Side-chain substitutions in a minibinder against the bacterial Veg protein

The target was Veg, a small bacterial protein, with this sequence: MKNSLSEIRKKIEAHLGEKVRVRANKGRKKIEEKYGVLEETYPCLFTVKIVEAGHKVSYSYAELLTREVEVELCSTRQKIL

The starting design was a helical minibinder of 74 residues: SKKEFIIREFIKGAKYLIKKIQKAKKNSDEAKSLIEIAEHRLKRLKHKAKRFFGDKYKNFKIEELEKELEKLKQ

Structure prediction before any mutation:
């Protein structure tokens, strides 16, 4: 009953253009939180355009699957799993 | 293992980006954007692989992907 990589990709694709909050575990007890817009998808990764800085950051679907990265829609506060 | 799964998924992503750069028009905005993404992905991949596997990270041959990307930047 766990989400697959393809299900995660489909959820990200469904919300392209929406504003998200991304929390990433960078290792060594570092958690980064960023806000941005879901920009593009690729087979194994997607990009987010960061609101404050304007540059792109990428994340893999595997990082969502393993919960090293969490993506939450700002409009609904739903997490993409 | 979970760690190996993550690394191999990063490798798939990096390889896809390299192929996409190879097909893009040289020096186009698309190619430049993809190269930037690929560089960041390879740095993160190498960092994770070293953290997860220590010196055994070399078995994933990440440096070969870095060399391929550097050729595409020229």
């Amino acid at each position: 009953m766990k989400n697959s990589l393809s299900e995660i990709r489909k959820k990200i694709e469904a919300h392209l253009g929406e504003k998200v909050r991304v929390r990433a575990n960078k290792g060594r007890k570092k958690i980064e939180e960023k806000y941005g817009v879901l920009e593009e998808t690729y087979p194994c990764l997607f990009t987010v355009k960061i609101v404050e800085a304007g540059h792109k950051v990428s994340y893999s679907y595997a990082e969502l699957l393993t919960r090293e990265v969490e993506v939450e829609l700002c409009s609904t506060r739903q997490k993409i799993l | 293992s979970k760690k190996e799964f993550i690394i191999r998924e990063f490798i798939k992503g990096a390889k896809y980006l390299i192929k996409k750069i190879q097909k893009a028009k040289k020096n186009s905005d698309e190619a430049k954007s993809l190269i930037e993404i690929a560089e960041h992905r390879l740095k993160r991949l190498k960092h994770k692989a070293k953290r997860f596997f220590g010196d055994k990270y070399k078995n994933f041959k990440i440096e070969e992907l870095e060399k391929e990307l550097e050729k595409l930047k020229q």

The site on Veg comprised the strand running from His55 to Ser60, the helix bearing Ala62, Glu63 and Thr66, and an adjoining patch formed by Leu5 and Tyr42 to Leu45. The binder met it with two helices. Binding was never measured, and all structures and outcomes below came from structure prediction. Each step was compared with the baseline, the best design up to that point, and substitutions always refer to the binder.

(1) G13Y made the modelled interface deteriorate sharply, leaving no reliable pose. Gly13, in the first helix, had lain in slight contact with the target's Cys44 and Leu45. Glycine lets a helix approach a surface closely, and there was probably no room for an aromatic ring.

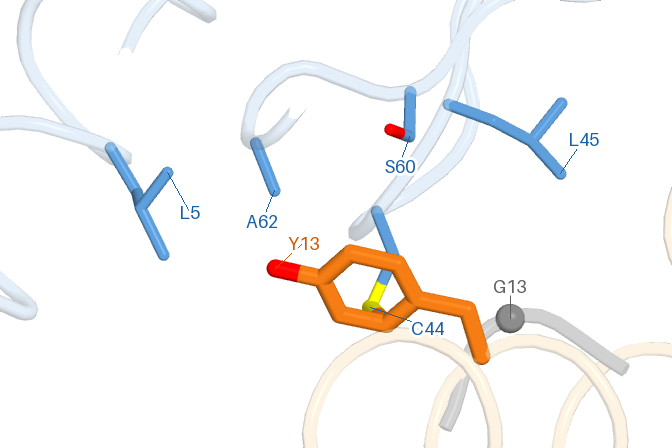
G13Y beside target Cys44 and Leu45, with the old side chain gray, the new one orange and target residues blue. Only one of the repeated predictions is pictured each time, with dashes for its possible hydrogen bonds; the description keeps to bonds found in a majority of the models.

(2) With L17E+S33T, the modelled interaction became much weaker and the binder could not be placed with confidence. Leu17 had packed against target Tyr42 and Leu45, while Ser33, in the second helix, had hydrogen-bonded to target Lys56. A charge on that hydrophobic patch was a plausible cause, although neither substitution was tested alone.

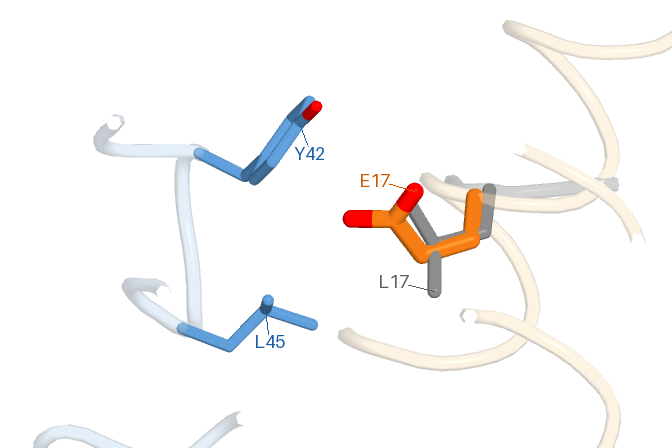
L17E near target Tyr42 and Leu45, with the variant overlaid on the earlier design's pose.

(3) K48R weakened the modelled interaction. Arginine kept the salt bridges that lysine had made with target Glu63 and Glu68, so the local contacts did not explain the result. Elsewhere, the binder's Phe5 lost its packing on target Ala62.

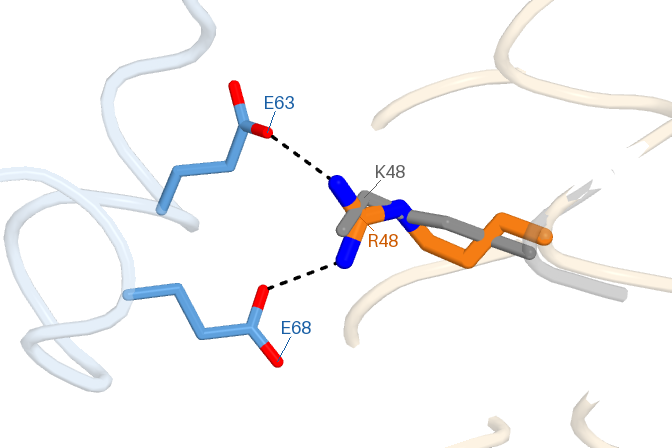
K48R with target Glu63 and Glu68.

(4) Y16M+L17M caused a large deterioration of the modelled interface, and the pose became uncertain. Tyr16 had rested on target Tyr42 and Pro43, and Leu17 on Tyr42 and Leu45. Methionine is also nonpolar, which suggested that shape mattered at one or both positions.

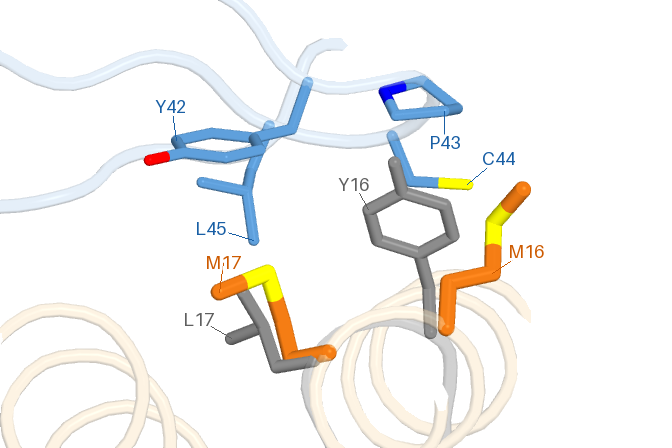
Y16M+L17M beside target Tyr42, Pro43, Cys44 and Leu45.

(5) E9M left the modelled interaction far weaker, with no dependable pose. Glu9 had packed against target Leu5 and Ala62. A nonpolar replacement might seem suited to such neighbours, and the contacts did not reveal why methionine fared so poorly.

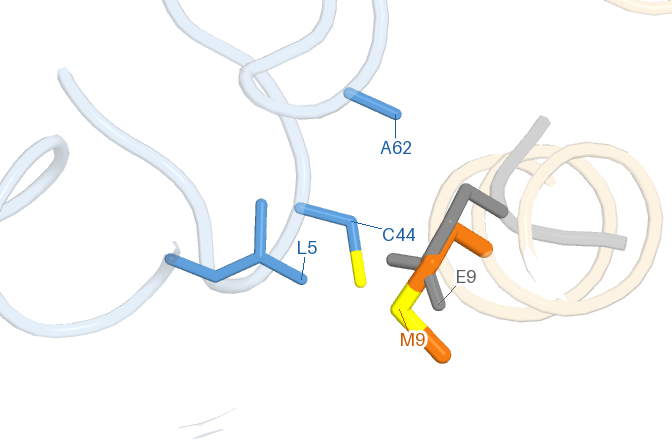
E9M near target Leu5, Cys44 and Ala62.

(6) Under E9S+R51L, the modelled interface deteriorated markedly. Ser9 gave up the packing on target Leu5 and only grazed Cys44, Ser60 and Ala62, perhaps being too small to fill the space. Leu51 lost arginine's slight contact with target Gly27 and found no stable partner, so either substitution could have contributed.

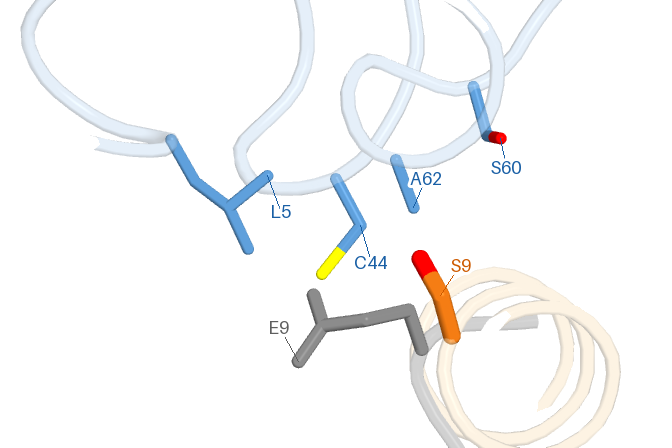
E9S among target Leu5, Cys44, Ser60 and Ala62.

(7) E9V+H40N improved the modelled interface, and the pair entered the baseline. Val9 retained the packing on target Leu5 and Ala62 and extended it to Cys44, as might suit a compact nonpolar side chain. His40 had brushed target Val57 and Ser58, whereas Asn40 brushed only Ser58. The binder's Phe5 meanwhile lost its packing on Leu5, Ala62 and Leu65. Valine offered the more evident explanation, but its effect was not isolated.

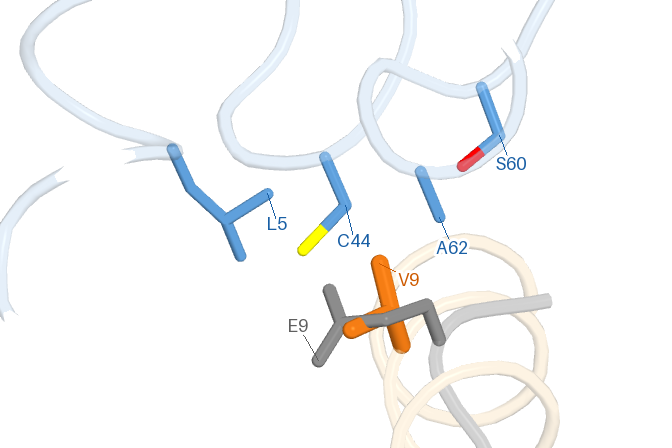
E9V among target Leu5, Cys44, Ser60 and Ala62.

(8) F10N+R44K made the modelled interaction much weaker. Phe10 had packed on target Ser60 and Glu63, and Asn10 replaced this with a hydrogen bond to Ser60. Arg44 had lain near the like charge of target Lys26, while Lys44 only skimmed Val57 and Ser58. The binder's Arg41 also lost its packing on target Tyr59. The new hydrogen bond apparently could not make up for the lost packing.

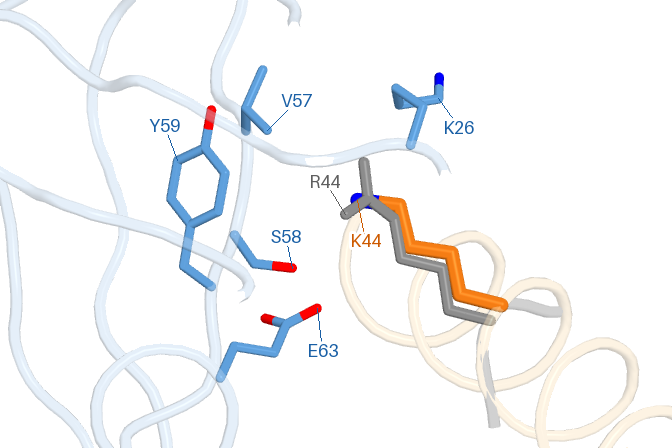
R44K near target Lys26, Val57, Ser58 and Glu63.

(9) The modelled interface deteriorated severely with F10R+G13Q, which yielded no trustworthy pose. The pair removed the ring lying on target Ser60 and Glu63 and added bulk beside Cys44 and Leu45. Crowding at position 13 would agree with step 1, though the arginine may also have been responsible.

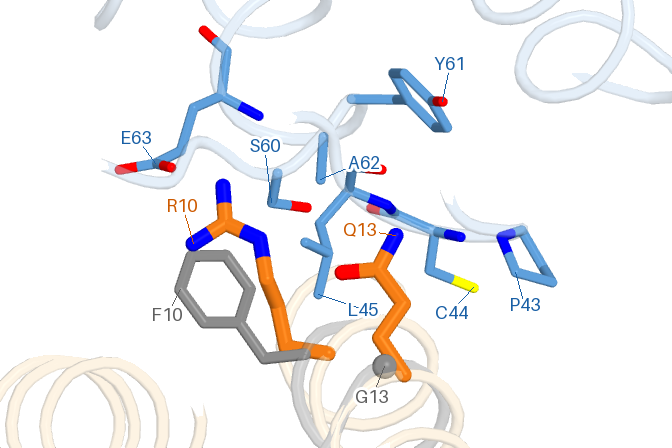
F10R+G13Q near target Cys44, Leu45, Ser60 and Glu63, superimposed on the earlier design's pose.

(10) K20H+I37V greatly weakened the modelled interaction, and the binder's position became doubtful. Lys20 had packed on target Tyr42, and Ile37 had lightly touched Thr47 and Ser58. Both replacements had shorter reach, but these modest contacts did not readily account for so large a loss.

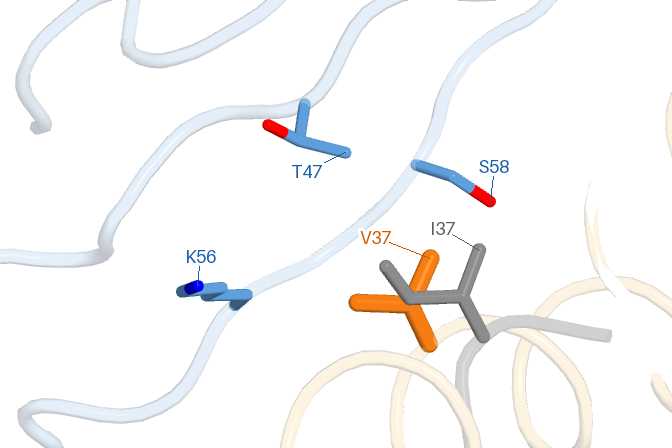
I37V near target Thr47, Lys56 and Ser58.

(11) After F5I+L34M, the modelled interface was much poorer and no pose was well supported. Phe5 had by then only grazed target Met1, Leu5 and Leu65, whereas Leu34 had packed on Tyr42. Both substitutions preserved nonpolar character, again pointing to shape, without showing which position mattered.

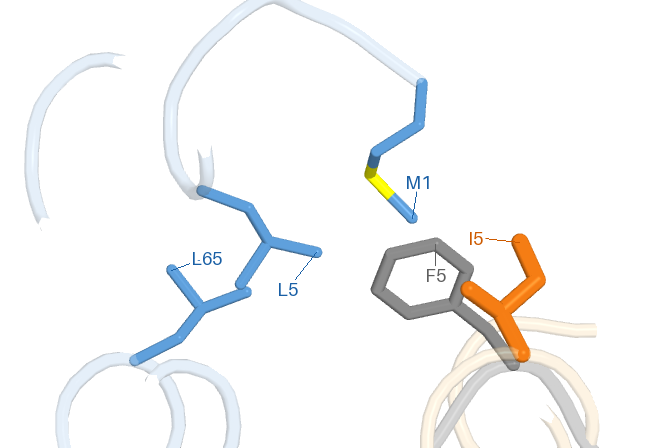
F5I near target Met1, Leu5 and Leu65.

(12) Y16D+Q22R produced a far weaker modelled interaction, without a credible pose. The binder's Gln22 had made no lasting contact with Veg, while Tyr16 had covered target Tyr42 and Pro43. Exchanging that ring for a short, charged side chain was the likelier cause, though an unproven one.

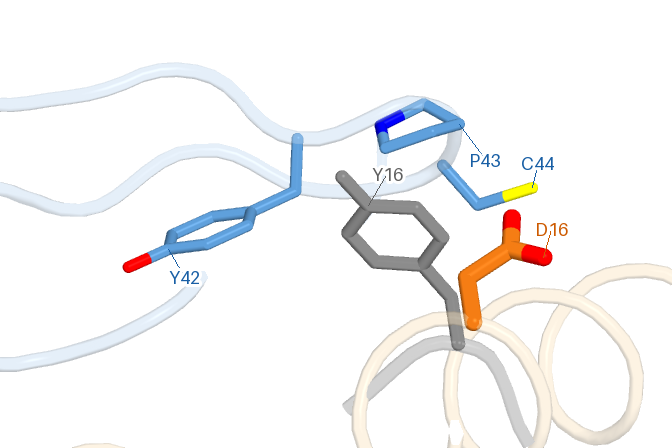
Y16D beside target Tyr42, Pro43 and Cys44.

(13) S33N+R41E strengthened the modelled interaction, and both substitutions were carried forward. Asn33 kept serine's hydrogen bond to target Lys56 and added one to Glu40, as an amide can both donate and accept. Glu41 gave up arginine's salt bridge with target Glu63 and its packing on Ser58 and Tyr59, but still hydrogen-bonded to Ser58 and now packed on Leu45. Elsewhere, the binder's Lys2 gained packing on Thr66, and Phe5 on Ala62 and Leu65. Its Lys20 lost contact with Tyr42, and Arg44 no longer lay close to Lys26. The gain could not be assigned to either substitution alone.

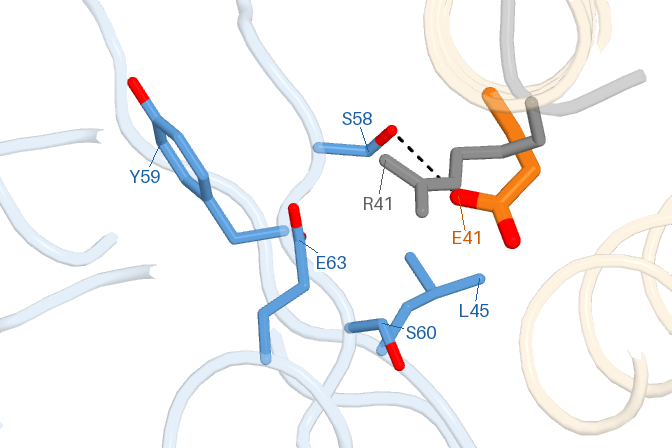
R41E among target Leu45, Ser58, Tyr59 and Glu63.

(14) E36Y+R44G led to a steep deterioration of the modelled interface. Arg44 had hydrogen-bonded to the backbone of target Ser58, packed on Tyr59 and formed a salt bridge with Glu63. Glycine, which also tends to destabilize helices, kept none of this. Tyr36 merely brushed target His55 and Lys56, where Glu36 had packed on Lys56. The binder also lost contacts from Lys2 to Thr66, Asn33 to Glu40 and Asn40 to Val57, suggesting a wider loosening.

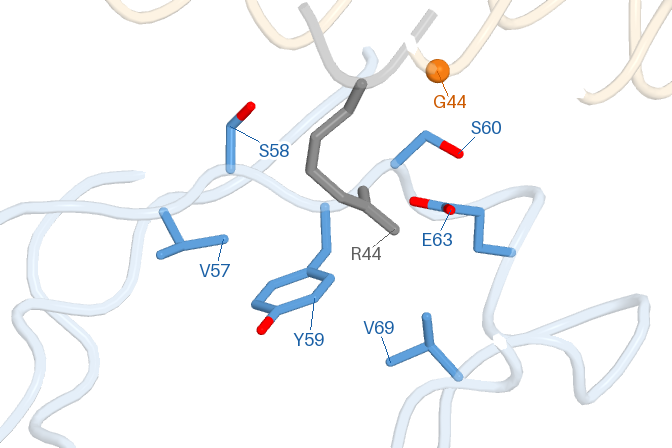
R44G near target Ser58, Tyr59 and Glu63.

(15) With V9L+N33H, the modelled interaction became much weaker. Leu9 kept valine's contacts and also reached target Tyr61, while His33 kept the hydrogen bonds to Glu40 and Lys56 and packed on both. The binder's Ile6 gained packing on Glu68, and its Glu36 lost packing on Lys56. These mostly added contacts did not explain the outcome, although either larger side chain may have strained the fit.

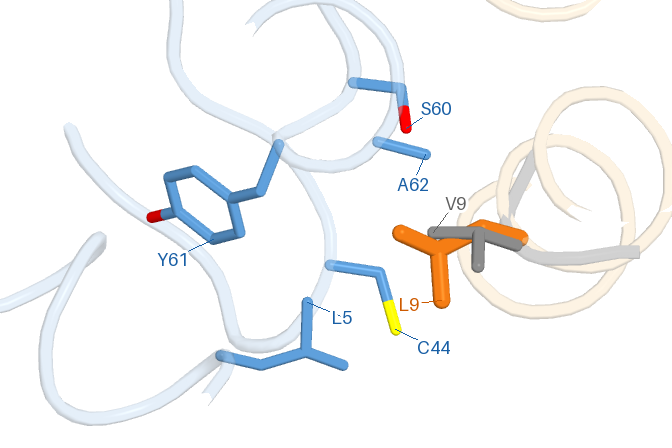
V9L among target Leu5, Cys44, Tyr61 and Ala62.

(16) F10M improved the modelled interface and joined the baseline. Met10 packed on target Glu63 but, unlike phenylalanine, not on Ser60. The binder's Phe5 gained packing on Thr66 and its Arg44 on Ser58, although its Glu41 came near the like charge of Glu63. A slimmer, flexible side chain that remained nonpolar may have let both helices settle against the target.

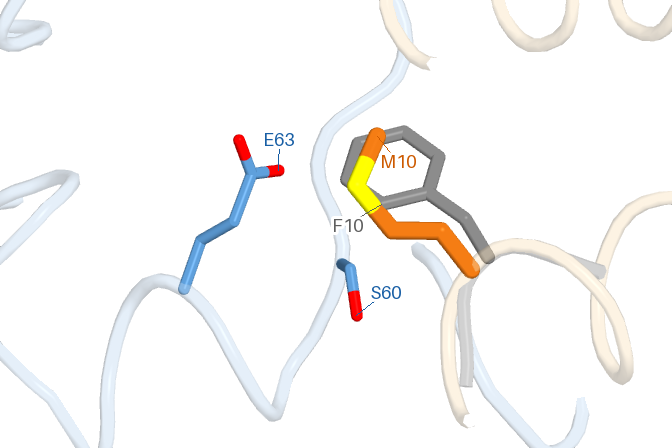
F10M beside target Ser60 and Glu63.

(17) K2E left the modelled interaction essentially unchanged and was not retained. Glutamate packed on target Thr66 as lysine had, though the binder's Phe5 lost its contact with that residue. The sign of the charge at this end of the helix seemed to matter little.

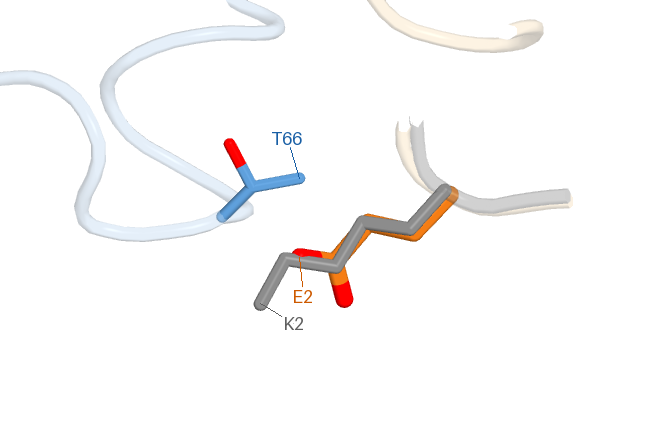
K2E beside target Thr66.

The best design overall came from step 16 and carried E9V+F10M+S33N+H40N+R41E. Its modelled interface was greatly improved over the start and was predicted with confidence. Its sequence was: SKKEFIIRVMIKGAKYLIKKIQKAKKNSDEAKNLIEIAENELKRLKHKAKRFFGDKYKNFKIEELEKELEKLKQ

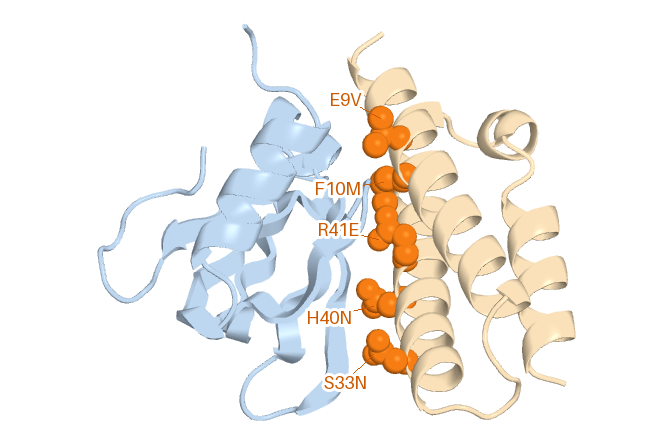
The final complex, with the target pale blue, the binder pale orange and side chains that differ from the start as orange spheres.

Along the binder's first helix, the predictions favored close, mostly nonpolar packing. This meant compact valine at position 9 against target Leu5, Cys44 and Ala62, methionine at 10 against Glu63, and glycine at 13. The binder's Tyr16, Leu17, Leu34 and Ile37 covered the patch formed by target Tyr42, Pro43, Leu45 and Thr47, and its Phe5 lay on Ala62, Leu65 and Thr66.

Along the second helix, they favored polar side chains: Asn33 bonding to target Glu40 and Lys56, and Asn40, Glu41 and Arg44 bonding to Ser58. The binder's Arg44, Lys48 and Arg51 supplied positive charge to target Glu63 and Glu68.

The predictions disfavored bulk at position 13, methionine at 9 and arginine at 48. They also went against designs with charged residues at 16 or 17, polar residues at 10, serine or leucine at 9, or a replacement for Arg44, although that evidence came from paired substitutions and was less certain.